Interviewer: The target is a DUF3795 domain-containing protein from a Candidatus Bathyarchaeota archaeon: MADMDHSLLAPCGILCTLCVAYQGYTMKGTQRKHKCTGCRDYNKNCAFLKRDCEKLKENLVDYCIECIDFPCENLMRIDKRYREKYETSLIENLCEIQKIGATQFIEKQLERYKCPNCRETICMHTVKCYNCGYQLQS

The starting nanobody is: QVQLQESGGGLVQAGGSLRLSCAASGTIDNFSMMGWYRQAPGKERELVAGIFNNIITEYADSVKSRFTISRDNAKNTVYLQMNSLKPEDTAVYYCAAINNIRDREDYWGQGTQVTVSS

Here is the predicted structure of the unmutated complex.
Amino acid sequence: MADMDHSLLAPCGILCTLCVAYQGYTMKGTQRKHKCTGCRDYNKNCAFLKRDCEKLKENLVDYCIECIDFPCENLMRIDKRYREKYETSLIENLCEIQKIGATQFIEKQLERYKCPNCRETICMHTVKCYNCGYQLQS
Amino acid sequence: QVQLQESGGGLVQAGGSLRLSCAASGTIDNFSMMGWYRQAPGKERELVAGIFNNIITEYADSVKSRFTISRDNAKNTVYLQMNSLKPEDTAVYYCAAINNIRDREDYWGQGTQVTVSS
Repeated sequence: MADMDHSLLAPCGILCTLCVAYQGYTMKGTQRKHKCTGCRDYNKNCAFLKRDCEKLKENLVDYCIECIDFPCENLMRIDKRYREKYETSLIENLCEIQKIGATQFIEKQLERYKCPNCRETICMHTVKCYNCGYQLQS
Repeated sequence: QVQLQESGGGLVQAGGSLRLSCAASGTIDNFSMMGWYRQAPGKERELVAGIFNNIITEYADSVKSRFTISRDNAKNTVYLQMNSLKPEDTAVYYCAAINNIRDREDYWGQGTQVTVSS
């Protein structure tokens, strides 16, 4: 992919293309009327970090690792949930982005979540491919 | 803008210890990862240990529990304490300051040789 859309790499280190809401579904598997368009430009369905954090609202930082308070209490709380439920650490993602940059990080994420059946993107939250119906065993 | 100088390498017997130091000169980059990489002959350079915002540390699996990274902000110096050294730890060790979020230049030291004899 010659031109990566880094706007879909959230300030918390989640790639929005992996997110159930971005892919257009609920956690229960029903299709959404309106898909999430990414957390950087759409506060309504974004995690509280963009909506409730003044530094992110004011564009004082682009990623949470750039904040002097990193890792803040809110980020640590969400990181713990993601470690427990989705085998993903937001803090580790942010460190990786800092080491290798957004382009290489996105490539690694897409490879990790590539559907083995149809090669489209598996949802990180439901572990399902919505293009072909493949389901990863959690 | 940033210059990195390693010291503390050398020859040591297996099971021994070394402490590497990396002194940084120039302006500290906002939230750069400071770290140690190593490269053995014929192998790719690999991350050994990194420290982010002076709080978050990361280690290669092969060195976990044996190596400890730390930073002294007053001296602008990063250390790598290497304990229980093994012959497979033999490599040139490089200090690095890396920040790819803002497309800033990576800074690298010249490297210091660590040789662990059996």

Designer: All structures and binding changes here are computational predictions, not experimental observations.

Interviewer: What do I56V, N100K and E105Y do to the binder?

Designer: Together they are expected to help, and this candidate becomes the current lead. In CDR2, the smaller Val56 keeps target Pro71 and Ile91 and adds Phe70, perhaps fitting that hydrophobic patch better. In CDR3, Lys100 retains the backbone pairing with target Gln98 but loses a hydrogen bond to target Lys99. Binder position 105 makes no lasting contact either way. No single mutation can take the credit.

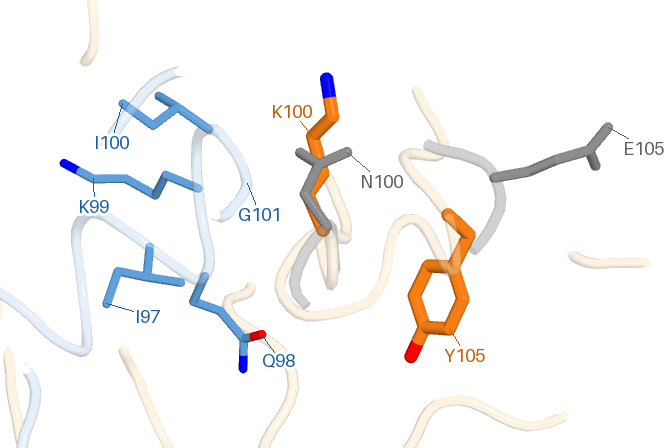
N100K and E105Y, with old side chains gray, new ones orange and target Ile97 to Gly101 blue. In every panel, a dashed line is a polar contact in that particular model; a bond that most other predictions lack is treated as absent in the text.

Interviewer: And S32D with I101V?

Designer: They are predicted to destabilize the complex greatly, leaving no reliable binding pose. Binder Ser32, in CDR1, only grazes target Gln98, whereas binder Ile101 rests against target Tyr63, Glu66, Ile97 and Gln98. Shortening it may loosen that fit, but the new charge could also matter.

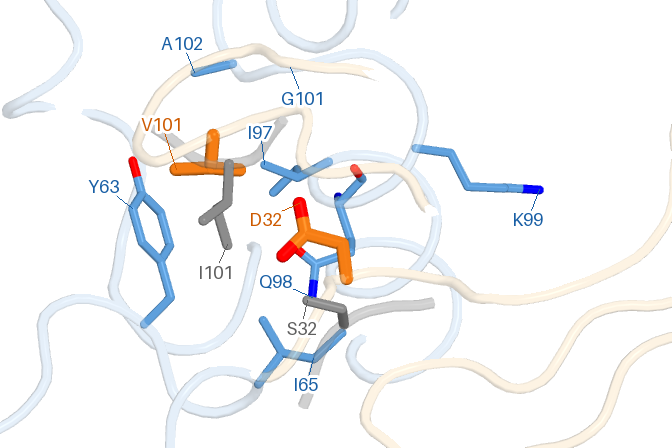
I101V and S32D overlaid on the lead's pose, with target Tyr63, Ile97 and Gln98.

Interviewer: What about F31R and M34R in CDR1?

Designer: This pair is predicted to stabilize the complex and joins the current lead. Arg31 preserves phenylalanine's contacts with target Glu66 and Gln98 and adds a hydrogen bond to Glu66's backbone. A long, positive donor plausibly suits that acidic spot. Binder Lys100 also reaches target Gly101. Arg34, like the methionine, makes no steady contact, though it could contribute indirectly.

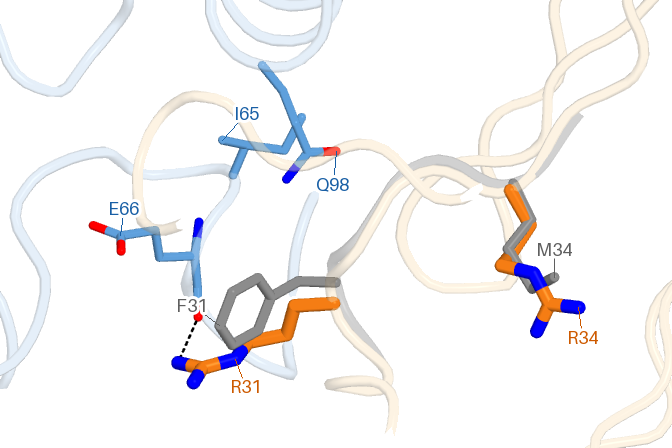
F31R and M34R, with target Ile65, Glu66 and Gln98.

Interviewer: How do F52M, E58Q and R102M fare?

Designer: They are expected to hurt badly. Binder Glu58's salt bridge to target Lys99 becomes a hydrogen bond, and binder Arg102's bridges to target Asp62 and Glu66 disappear. In CDR2, Met52 touches target Gln98 instead of Lys99. Lost charge pairing is a likely cause.

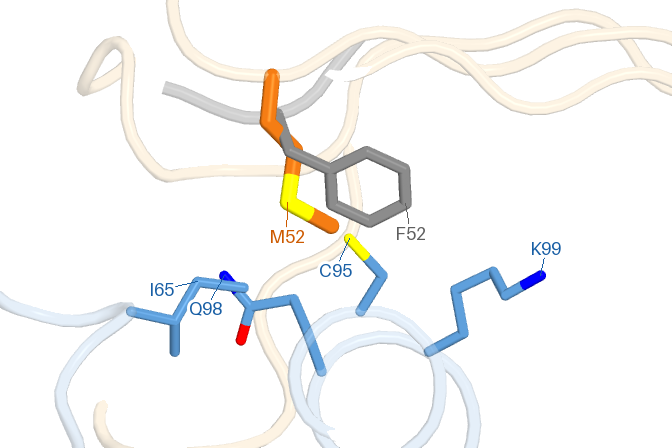
F52M, with target Ile65, Cys95, Gln98 and Lys99.

Interviewer: Suppose the mutations are R31M, I55L and N99H?

Designer: That candidate is predicted to destabilize the complex severely and has no dependable pose. Methionine cannot supply arginine's hydrogen bond to target Glu66. The other mutations may disturb binder Ile55's contact with target Pro71 and binder Asn99's hydrogen bond to target Gln98.

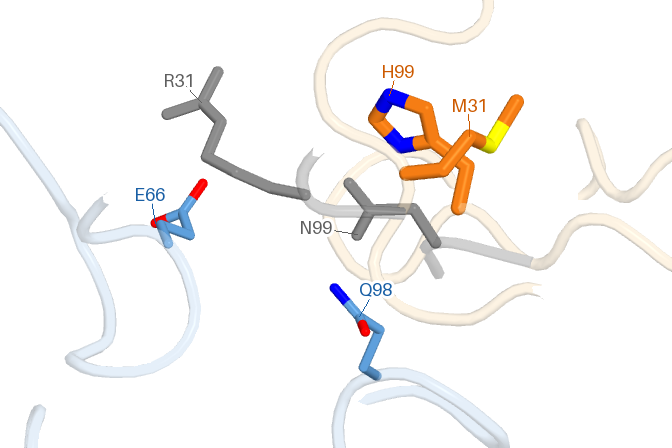
R31M and N99H placed on the lead's pose, with target Glu66 and Gln98.

Interviewer: What happens with F52V and K100G?

Designer: They are expected to hurt considerably. Binder Phe52 spans target Ile65, Cys95 and Lys99, while valine reaches Ile65 and Phe70. Gly100 keeps the backbone pairing with target Gln98 but has no side chain to lay against target Lys99, Ile100 and Gly101. Both replacements probably leave useful surface uncovered.

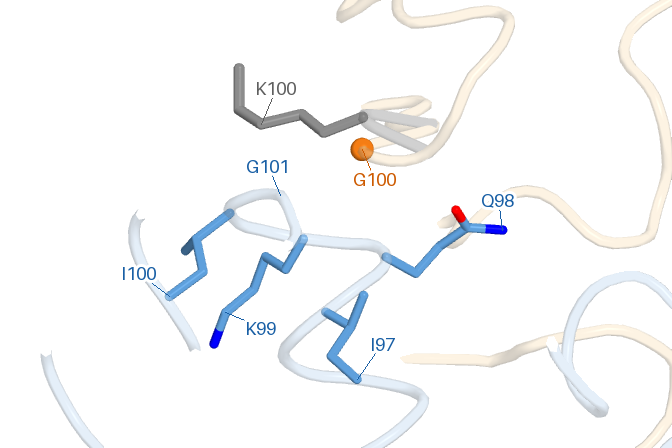
K100G, with target Ile97 to Gly101.

Interviewer: And S32N, F52L and I98V?

Designer: These are predicted to destabilize the complex sharply. Leu52 gives up target Cys95 and Lys99 for Gln98, Val98 loses target Lys99, and Asn32 finds no steady partner. Binder Asn53 also drops two hydrogen bonds to the target backbone, suggesting that CDR2 sits less snugly.

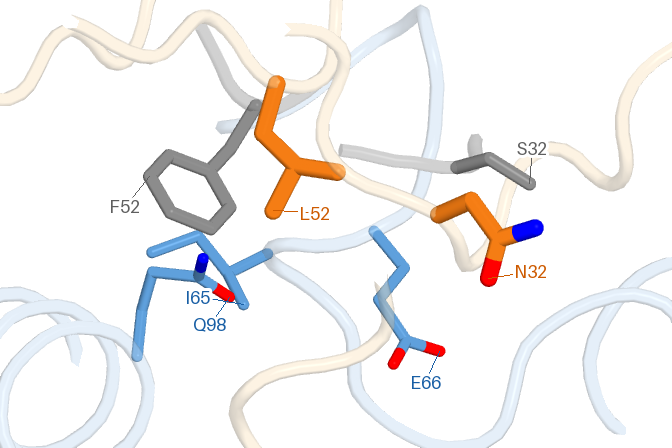
F52L and S32N, with the lead overlaid on the new pose beside target Ile65, Glu66 and Gln98.

Interviewer: What comes of M33L with N99R?

Designer: The pair is expected to hurt a great deal. Arg99 gains a salt bridge to target Glu66, but both mutated positions lose their hydrogen bonds to target Gln98. Although neighboring CDR3 backbone groups form new ones, the exchange apparently does not compensate.

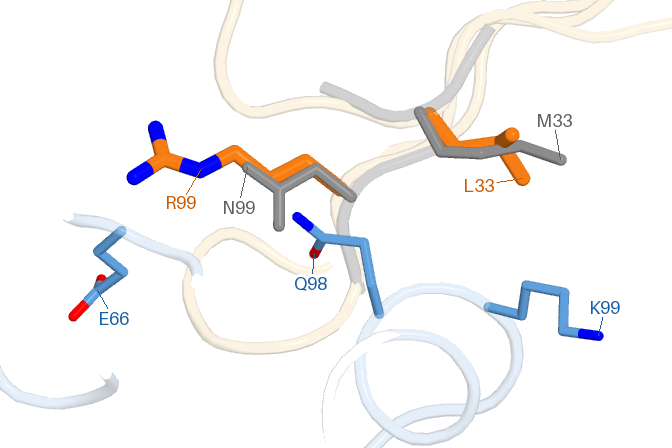
M33L and N99R, with target Glu66, Gln98 and Lys99.

Interviewer: How about M33E, V56I and K100N?

Designer: Together they are predicted to destabilize the complex strongly. Glu33 gains a salt bridge to target Lys99 but stops packing against target Gln98. The reversions, Ile56 and Asn100, keep their positions' contacts. Binder Phe52 loses target Cys95 and Lys99, so the new charge pair may come at a neighbor's expense.

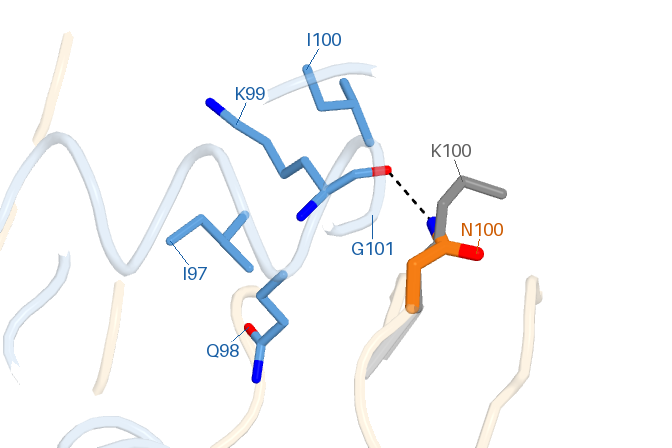
K100N, with target Ile97 to Gly101.

Interviewer: And R31Q plus K100V?

Designer: They are expected to hurt severely, and no trustworthy pose emerges. Both shorten a positive side chain and remove its charge, possibly sacrificing reach toward target Glu66 and the target's Lys99 to Gly101 stretch.

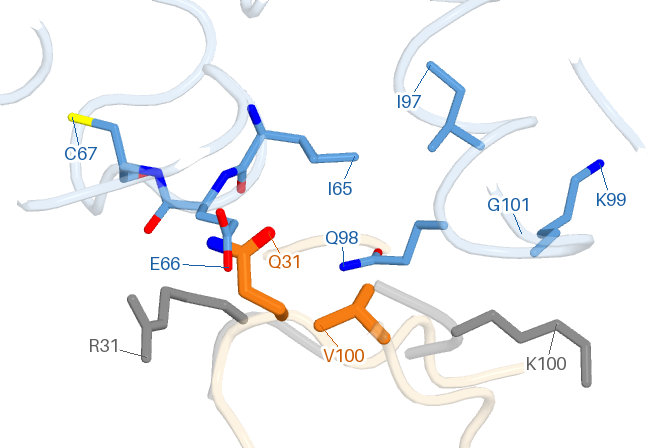
K100V and R31Q superimposed on the lead's pose, with target Glu66, Gln98 and Lys99.

Interviewer: What do N53S, E58Q and I101V give?

Designer: This candidate is predicted to destabilize the complex greatly. Binder Asn53 hydrogen-bonds to the backbone of target Cys67, Ile68 and Phe70, whereas the shorter serine merely brushes Phe70. Gln58 gives up the salt bridge to target Lys99, and the binder shifts. Val101 keeps isoleucine's partners, so the polar losses look the likelier cause.

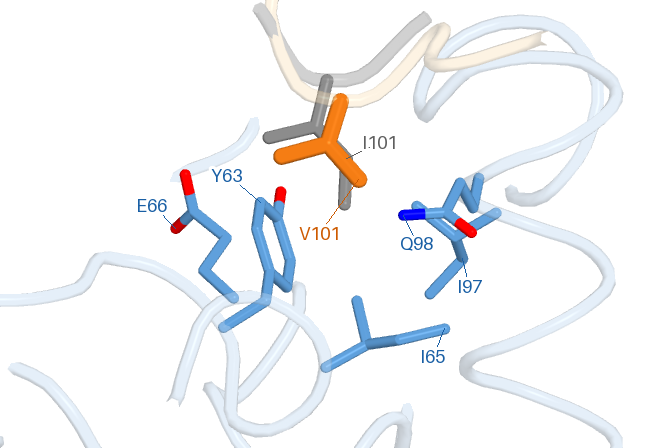
I101V, with target Tyr63, Glu66, Ile97 and Gln98.

Interviewer: What about R31K, M33L and F52L?

Designer: They are expected to hurt substantially. Lys31 reproduces arginine's contacts, but Leu33 loses its packing against target Gln98, and Leu52 again leaves target Cys95 and Lys99. Leucine may be a poor substitute for the broad aromatic ring.

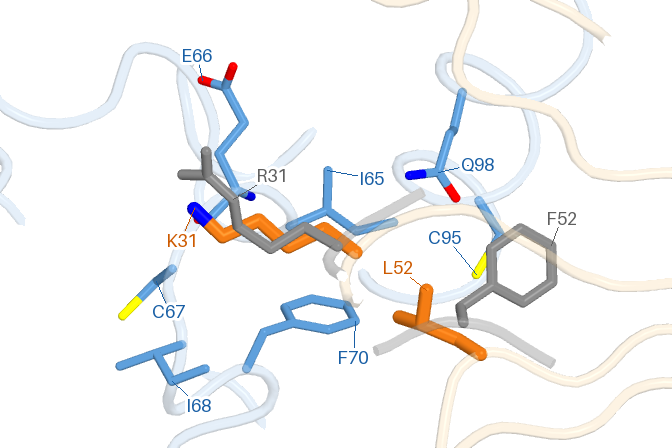
R31K and F52L, with target Ile65, Glu66, Phe70 and Cys95.

Interviewer: And K100Y with R102K?

Designer: These are predicted to destabilize the complex markedly, with no convincing pose. Lys102 keeps the charge but may not bridge target Asp62 and Glu66 as arginine's forked tip does. Bulky Tyr100 could equally be responsible.

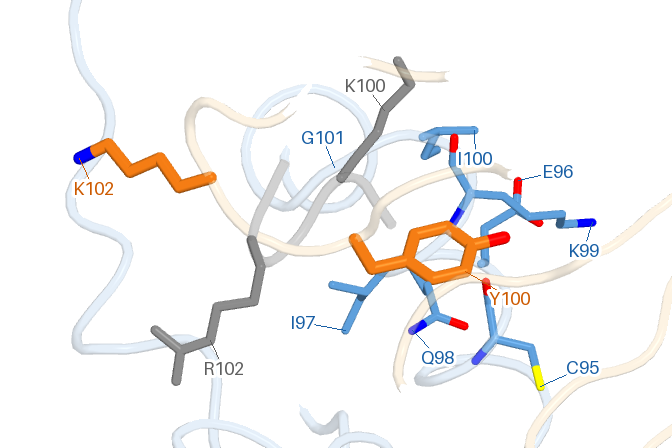
K100Y and R102K overlaid on the lead's pose, with target Cys95 to Gly101.

Interviewer: How do S32I and I101L turn out?

Designer: They are expected to hurt badly. Ile32 only grazes target Gln98, as serine does, while Leu101 loses contact with it. Binder Asn53 and Val56 also stop packing against target Phe70. Side-chain branching may matter, but these modest changes do not fully explain so large an effect.

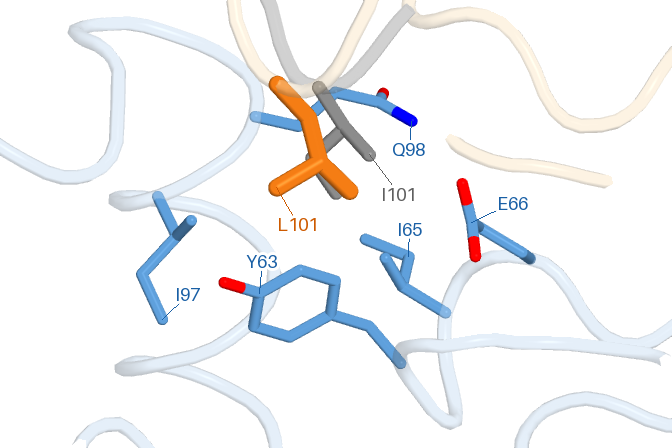
I101L, with target Tyr63, Glu66, Ile97 and Gln98.

Interviewer: What about M33S and I101K?

Designer: That pair is predicted to destabilize the complex severely, and the binder cannot be placed reliably. Serine probably cannot cover target Gln98 and Lys99 as methionine does, while lysine puts a charge where isoleucine meets target Tyr63 and Ile97.

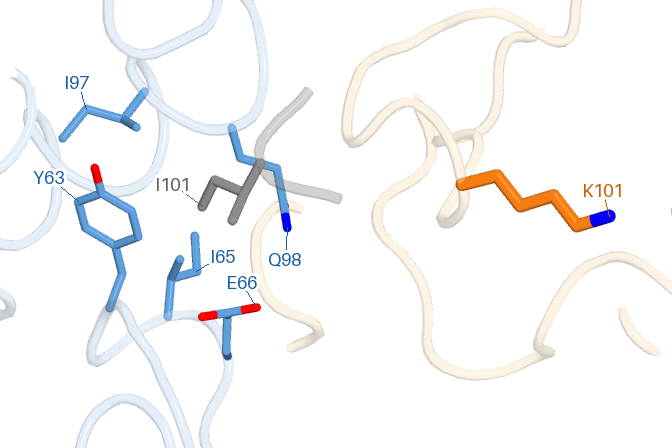
I101K placed on the lead's pose, with target Tyr63, Glu66 and Ile97.

Interviewer: Which design comes out best overall?

Designer: The current lead, carrying F31R, M34R, I56V, N100K and E105Y. Together these are predicted to stabilize the complex greatly relative to the start. Its sequence is: QVQLQESGGGLVQAGGSLRLSCAASGTIDNRSMRGWYRQAPGKERELVAGIFNNIVTEYADSVKSRFTISRDNAKNTVYLQMNSLKPEDTAVYYCAAINKIRDRYDYWGQGTQVTVSS

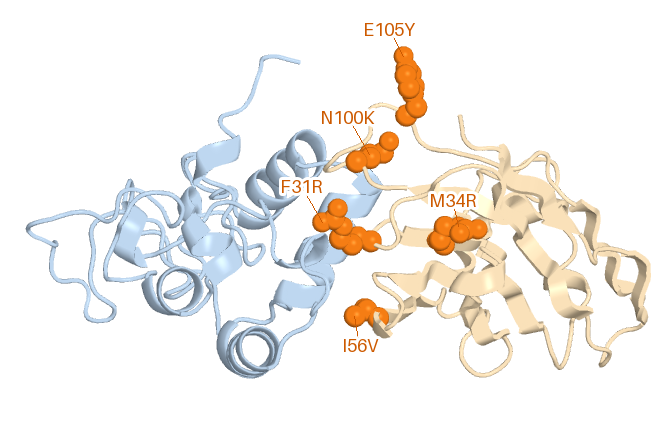
The final complex, with the target pale blue, the binder pale orange and the mutated side chains as orange spheres.

Interviewer: What does this target want from a binder?

Designer: Because the mutations come in groups, preferences at single positions are inferences. The predictions favor complementary charges: binder Arg31 and Arg102 at target Glu66, with Arg102 also reaching target Asp62, and binder Glu58 opposite target Lys99. They favor amides for hydrogen bonding, with binder Asn53 along the target's Cys67 to Phe70 backbone and binder Asn99 at target Gln98.

For packing, they favor the binder's aromatic Phe52, flexible Met33, compact Val56, beta-branched Ile101 and long Lys100. They argue against shrinking these side chains, treating leucine as interchangeable with other hydrophobic residues, or adding salt bridges at the cost of existing contacts around target Gln98.